A nanobody against ribosomal protein bS20: a review of the variants

A glycine just past the end of a helix is the most distinctive residue of this site, since it offers a binder backbone atoms and no side chain. It belongs to the small ribosomal subunit protein bS20 from Halomonadaceae. No experimental data stand behind the structures or binding outcomes described here; all are computed predictions.

Target sequence: MANSKQARKRARQSEARRVLKSSQRSMARTFVKRVLKAIQTGDHSVAMTEFKKAQPVIDRIADKNVIAKKKAARIKSRLNARIKSLAA

Starting nanobody sequence: ELQLVESGGGLVQAGGSLTVSCAASGSVSSILRMGWSRQAPGKERELVAEIFNSGHINYADTVKGRFTISRDNAKNTLYLQMNSLKPEDTAMYYCAALLQRKSTGFGQFYWGQGTQVTVSG

A model of the two together, with the target as the first chain:
């Protein structure tokens, strides 16, 4: 009886972590999409503003090991390069 | 590819008016923004005015209230109406366009050859 109670507690905690990580990935993807949409305006300032909002969200999921730190760095680098291409 | 051809430059007296034009041909559907920059002898090129695909317009402080940028989408032509001209406005005026490359999503600038505006007096 004590073992099954501890097992149920661990199962609830594991499910909560899984839901949180999925939510964090979804939020990061949303912010990345906003940056890409801002790039389509051709306005460097608008795109940079959205990028500055996205960076902490991307960094947070890397810090929590939802994605690899190298992947987070690559996403930010590729977004930044596209934004820089909007400036003369 | 995109080609930009400026026209309408010339000699004008201080206080006068002039309109310069930029005709765009080629891949005009991919243009995100267009603008005018100028370069006076011995000076660096500077942005004068730009118009974004959204319709947003930005002017350099030195020309606000005197210059008006506009775009005729049917003719793919960019205009710069210059009023109250000063000798300091003397420069080569360049048309520029920013395109988004569909294959990469990167912006790419195209420039015209320029049209000379000379303000005397």
């Amino acid at each position: 009886m004590a073992n099954s109670k501890q097992a149920r507690k661990r199962a609830r905690q594991s499910e909560a972590r899984r839901v949180l990580k999925s939510s964090q990935r979804s939020m990061a993807r949303t912010f990345v999409k906003r940056v890409l949409k801002a790039i389509q305006t051709g306005d460097h300032s608008v795109a940079m503003t959205e990028f500055k909002k996205a960076q902490p969200v991307i960094d947070r999921i890397a810090d929590k090991n939802v994605i690899a730190k190298k992947k987070a760095a690559r996403i930010k680098s590729r977004l930044n390069a596209r934004i820089k291409s909007l400036a003369a | 590819e995109l080609q930009l051809v400026e026209s309408g430059g010339g000699l004008v007296q201080a206080g006068g008016s002039l309109t310069v034009s930029c005709a765009a041909s080629g891949s005009v559907s991919s243009i995100l923004r267009m603008g005018w920059s100028r370069q006076a002898p011995g000076k660096e090129r500077e942005l004068v005015a730009e118009i974004f695909n959204s319709g947003h317009i930005n002017y350099a402080d030195t020309v606000k209230g005197r210059f008006t940028i506009s775009r005729d989408n049917a003719k793919n032509t960019l205009y710069l109406q210059m009023n109250s001209l000063k000798p300091e406005d003397t420069a080569m005026y360049y048309c520029a366009a920013l395109l988004q490359r569909k294959s990469t999503g990167f912006g790419q600038f195209y420039w015209g050859q320029g049209t000379q505006v000379t303000v005397s007096g």

Numbering runs sequentially along each chain and follows no antibody scheme. The site joined two stretches of the target. One ran from helical I39, Q40 and T41 into a loop holding that glycine, G42, and D43. The other comprised helical A81, R82, S85, L86 and A87, followed by A88.

In the starting binder, L32 of CDR1 lay against target Q40 and G42, while R33 hydrogen-bonded to the backbone of G42 and L86. F52 of CDR2 covered target G42 and D43, and CDR3 met the second stretch through L98, F106, G107 and F109. Each variant was built on and compared with the working design, meaning the best one up to that point. All edits were to the binder.

H56K changed a CDR2 histidine that only grazed target D43. Its predicted effect on binding, judged against the starting design, was an improvement. The lysine formed a salt bridge with D43, probably because it is longer than histidine and more reliably positive. K56 was carried forward.

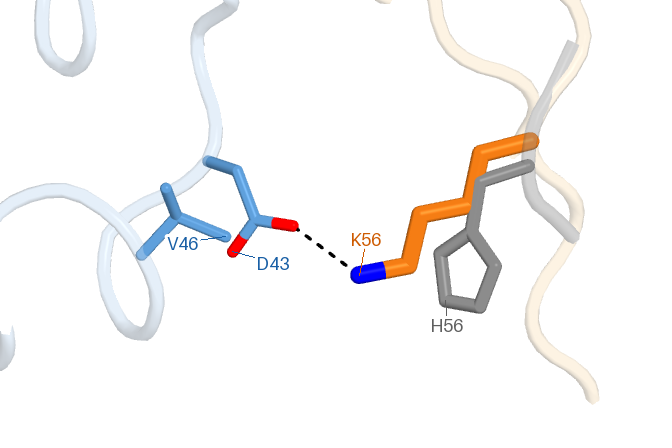
H56K beside target D43 and V46, with the old side chain gray, the new one orange and the target's residues blue. Here and below, any dashes link polar atoms that lie close in one sampled model; a bond that most other predictions lack is treated as absent in the text.

L32F and K56Q were tried together, replacing the leucine that rested on target G42 and the lysine paired with D43. The computed consequence was greatly weakened binding. The variant could not be placed on the target with confidence. Glutamine cannot form a salt bridge, and phenylalanine may have crowded the loop, but the two effects were not separated. Neither edit was kept.

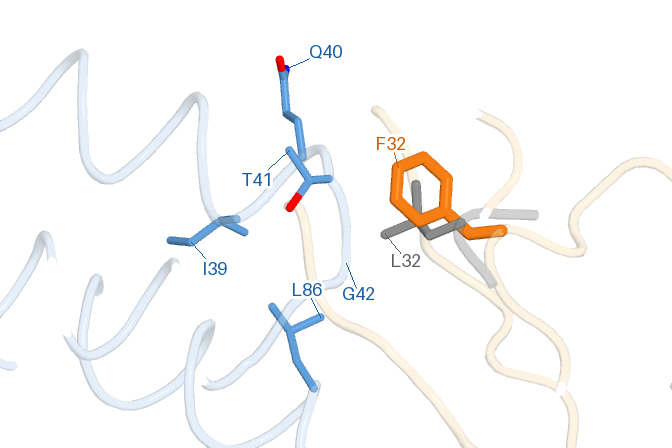
L32F with target I39, Q40, T41, G42 and L86.

R33Y replaced the arginine bonded to the backbone of target G42 and L86, while G105A added a methyl group to a CDR3 residue in faint contact with target I39 and R82. This variant was predicted to perform far worse than the working design and was set aside. No reliable arrangement of the complex emerged. Tyrosine probably could not reproduce the arginine's link between the two stretches, although alanine may also have strained CDR3.

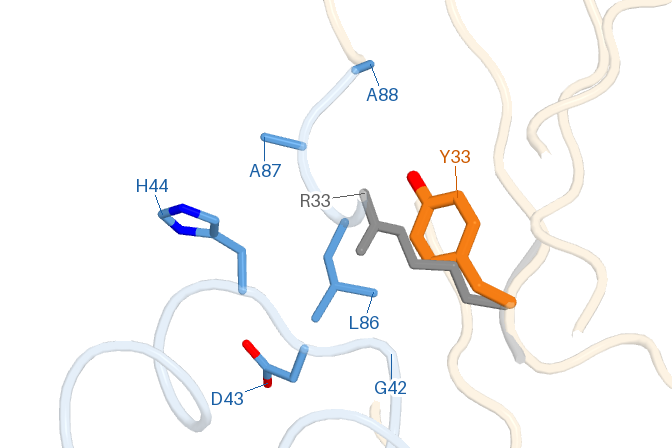
R33Y laid onto the earlier design's pose, near target G42, D43 and L86.

L98G and F109Q altered two hydrophobic CDR3 residues: the leucine touched target G42 and L86, and the phenylalanine lay across L86, A87 and A88. What the pair produced in the prediction was much weaker binding. The binder's position was left uncertain. Removing one side chain and making the other polar plausibly took too much nonpolar cover from target L86. Both edits were dropped.

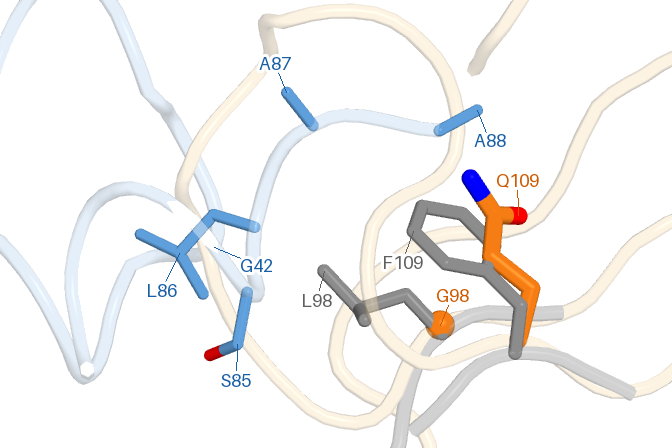
F109Q and L98G superimposed on the earlier design's pose, with target G42 and S85 through A88.

S30G changed a CDR1 serine with no consistent target contact, and G107F put a ring on the CDR3 glycine whose backbone hydrogen-bonded to target S85. Once they were introduced, the modelled interaction weakened sharply. There was no dependable structure to inspect. Crowding between the ring and the target helix seemed the likelier cause, though a more flexible CDR1 could have contributed. The working design stayed as it was.

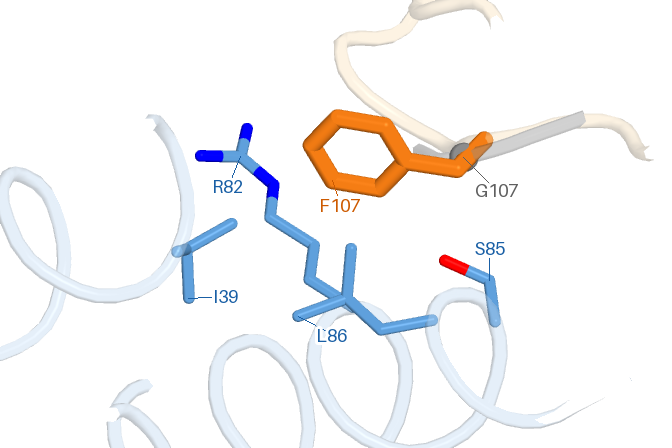
G107F with target I39, R82, S85 and L86.

T104D changed a CDR3 threonine whose backbone hydrogen-bonded to target R82, and F109M replaced the ring lying on target L86, A87 and A88. Judged against the working design, their predicted effect was an improvement, and both were kept. D104 retained the backbone bond, while M109 packed against A88 alone. Elsewhere, binder L32 gained contact with target Q40, and binder N53 formed hydrogen bonds to the backbone of Q40 and T41. The flexible methionine may have let the binder settle closer to that stretch. Aspartate may also have suited the positive charge of R82, although no salt bridge appeared. Neither edit could be credited alone.

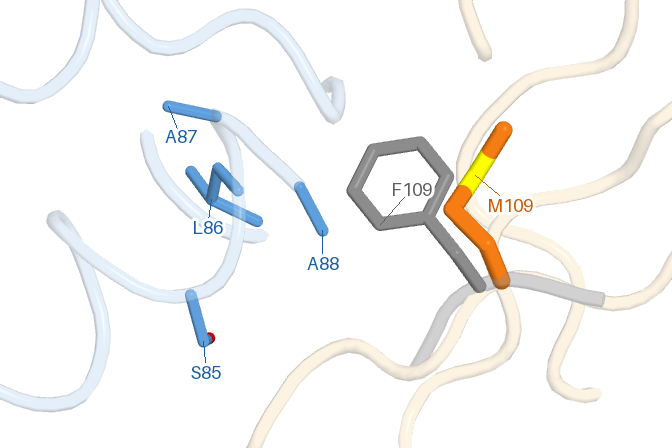
F109M alongside target S85, L86, A87 and A88.

Q100Y replaced a CDR3 glutamine hydrogen-bonded to target Q40, and M109R replaced the methionine on target A88. The predicted consequence was binding preserved at about the same level. Tyrosine both bonded to Q40 and packed against it, and arginine still rested on A88, but binder N53 lost its contacts with Q40 and T41. Gains and losses may have cancelled. The edits were not adopted.

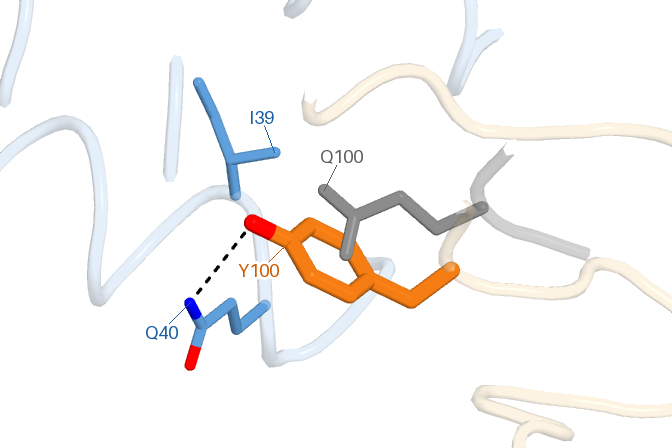
Q100Y next to target I39 and Q40.

R33L, made alone, put leucine in place of the arginine that reached the backbone of target G42 and L86. In the computation, this variant performed far worse than the working design, and R33 stayed. No trustworthy binding orientation was found. Leucine's side chain is shorter and donates no hydrogen bonds, so the likely cause was loss of the link across the site.

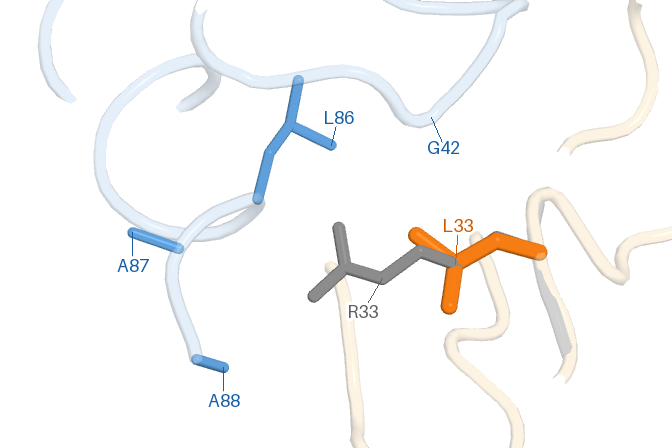
R33L laid onto the earlier design's pose, with target G42, L86, A87 and A88.

F106L changed the CDR3 ring resting on target A81, R82 and S85, and G107S changed the adjacent glycine, bonded through its backbone to S85. What these edits produced was tighter predicted binding. Leucine touched the same target residues as phenylalanine had, and serine kept the backbone bond while adding packing against S85. Serine may have filled a small gap, or leucine may have fitted the helix surface more easily. Both entered the working design.

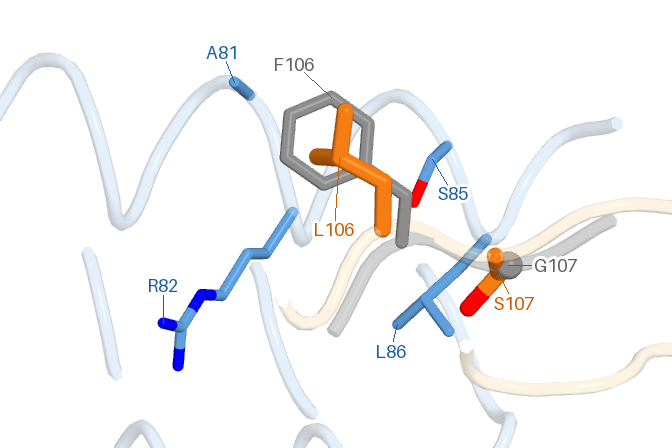
F106L and G107S against target A81, R82, S85 and L86.

F52V shortened the CDR2 side chain covering target G42 and D43, and S107R lengthened the one touching target S85. With these in place, the computed interaction weakened greatly, and neither was retained. The complex had no well-defined geometry. Valine probably covered the loop less well than a flat ring, while arginine would have brought bulk and positive charge near target R82. Either could have been responsible.

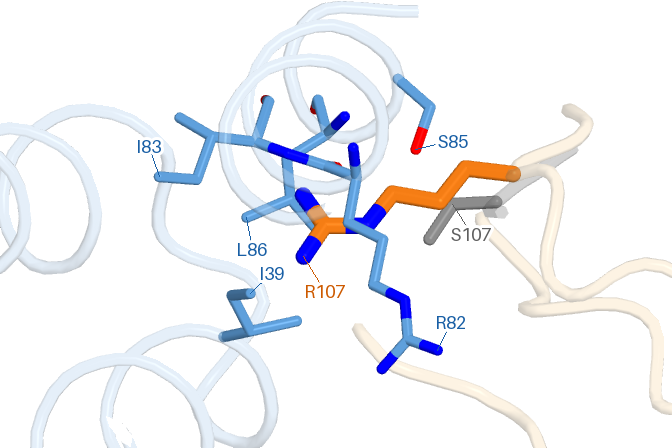
S107R overlaid on the earlier design's pose, among target I39, R82, S85 and L86.

R33N offered a small polar side chain in place of the arginine bonded to the backbone of target G42 and L86. The predicted effect on binding was a large reduction, and the edit was discarded. The binder again could not be positioned reliably. Asparagine can donate hydrogen bonds, so polarity alone was apparently insufficient without arginine's reach or charge.

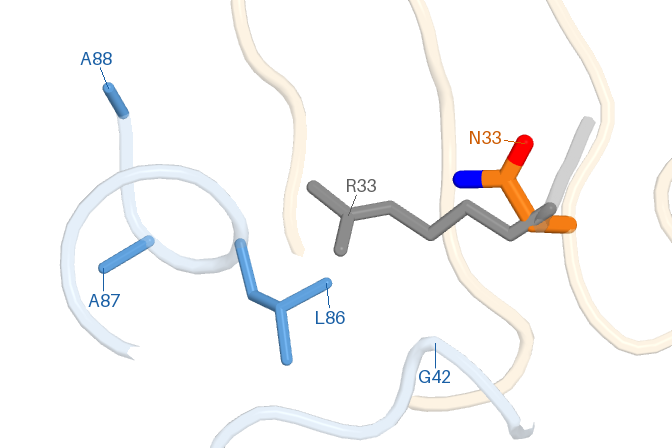
R33N near target G42, L86, A87 and A88.

L106Y and S107N enlarged the leucine on target A81, R82 and S85 and the serine on S85. The modelled consequence was much weakened binding. Tyrosine kept A81 and R82 but lost S85. Asparagine retained the serine's contacts and added hydrogen bonds to S85 and the backbone of R82, while binder D104 lost its backbone bond to R82. The larger pair may have displaced CDR3 at a cost the added bonds did not repay. L106 and S107 remained.

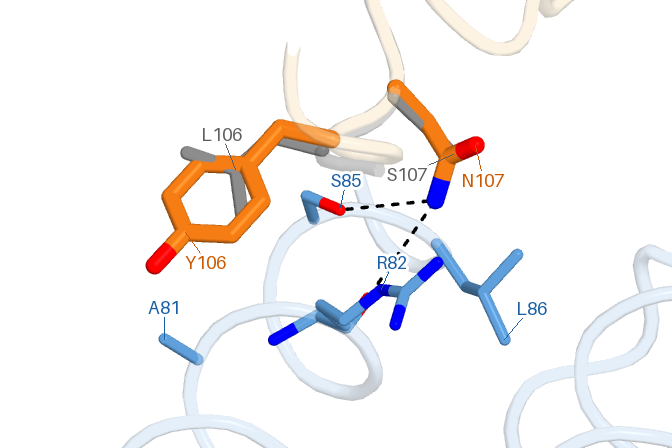
L106Y and S107N with target A81, R82, S85 and L86.

L98F, a single edit, enlarged the leucine in contact with target L86. The variant was predicted to perform worse than the working design and was not kept. The phenylalanine lay against target A88 instead of L86. This suggested that position 98 depended on shape as well as hydrophobicity, with the ring unable to sit where leucine had.

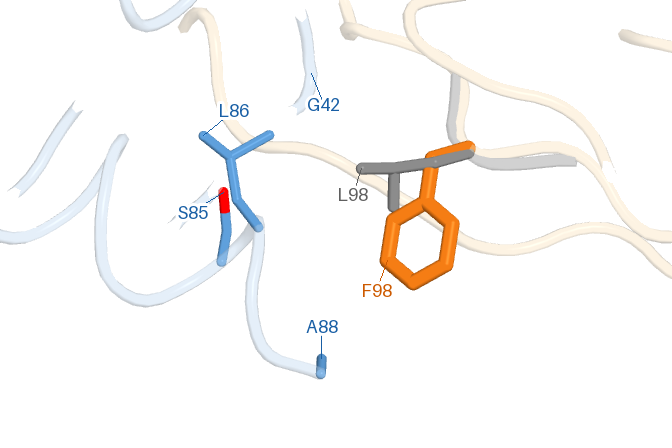
L98F among target G42, S85, L86 and A88.

G105S changed a glycine that brushed target R82, and S107Y replaced the serine that touched target S85 and bonded to it through the backbone. Once these were introduced, the predicted interaction weakened greatly. S105 still scarcely met R82. Tyrosine kept the backbone bond, packed against target I39, S85 and L86, and hydrogen-bonded to Q40 and R82. However, binder Q100 lost its bond to Q40, and D104 its bond to R82. The tyrosine may have gained its contacts by disrupting better ones, though losing the flexibility of G105 could also have mattered. Both edits were dropped.

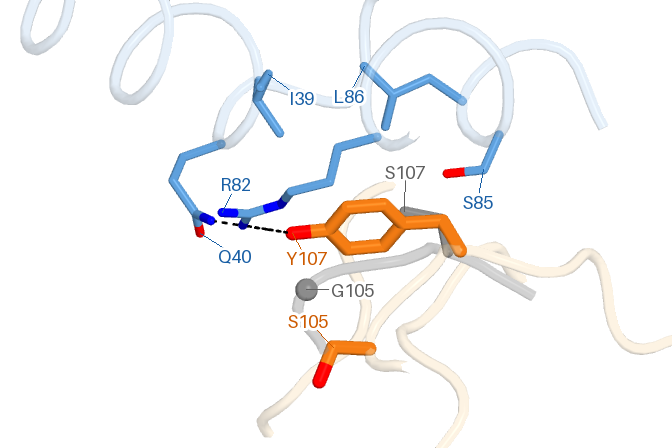
S107Y and G105S with target I39, Q40, R82, S85 and L86.

L32R and L98F replaced the leucine lying on target Q40 and G42 and the one on target L86. What they produced was far weaker computed binding, so both leucines stayed. R32 only skimmed target I39 through G42, and F98 again moved to A88. Because L98F alone had been less damaging on the same working design, L32R probably added to the loss by trading close nonpolar packing for a charge without a partner.

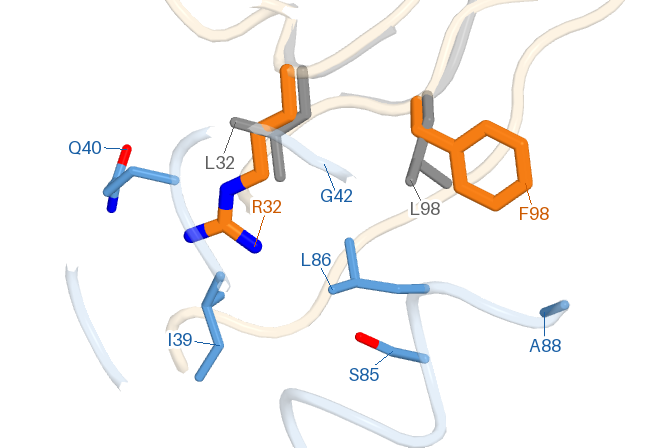
L32R and L98F with target I39, Q40, G42, L86 and A88.

R33L was tried again, now alongside L106 and S107, removing the arginine that still bonded to the backbone of target G42 and L86. Its predicted effect, judged against the working design, was once more a large reduction, and it was not adopted. No convincing placement of the binder resulted. The revised CDR3 apparently could not make up for the missing link.

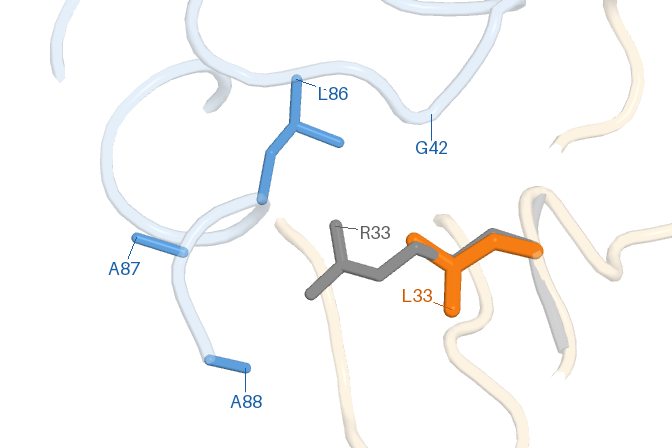
R33L placed on the earlier design's pose, beside target G42, L86, A87 and A88.

The best design overall carried H56K, T104D, F106L, G107S and F109M. It was predicted to bind far better than the starting design, and its interface was modelled with confidence.

Final nanobody sequence: ELQLVESGGGLVQAGGSLTVSCAASGSVSSILRMGWSRQAPGKERELVAEIFNSGKINYADTVKGRFTISRDNAKNTLYLQMNSLKPEDTAMYYCAALLQRKSDGLSQMYWGQGTQVTVSG

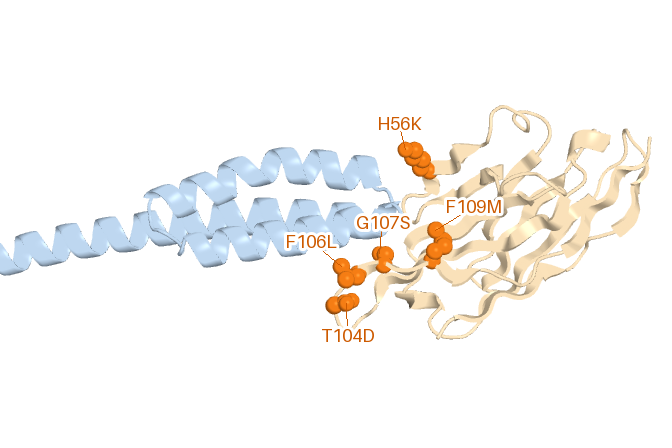
The whole final complex, with the target pale blue, the binder pale orange and the side chains that differ from the start as orange spheres.

The predictions favored a binder that held both stretches of this site together. The clearest requirement was arginine at binder position 33, reaching the backbone of target G42 and L86; neither leucine nor asparagine could stand in for it. Single edits also supported lysine at 56, opposite target D43, and leucine over phenylalanine at 98, against target L86. Paired edits suggested keeping the nonpolar cover that binder L32 and F52 gave to target G42. Nearby, binder N53, S54 and Q100 engaged target Q40 and T41, though their individual worth went untested.

Along the target helix bearing R82 and S85, the predictions favored leucine at binder position 106 with a small serine at 107, and intact backbone hydrogen bonds from 104 and 107. Position 109, over target A88, appeared more tolerant. The changes to avoid were replacing R33, stripping nonpolar side chains from the interface, putting arginine at 32, and going larger than serine at 107. Every variant with such bulk at 107 had far weaker predicted binding, even when that residue gained contacts, although each also carried a second edit.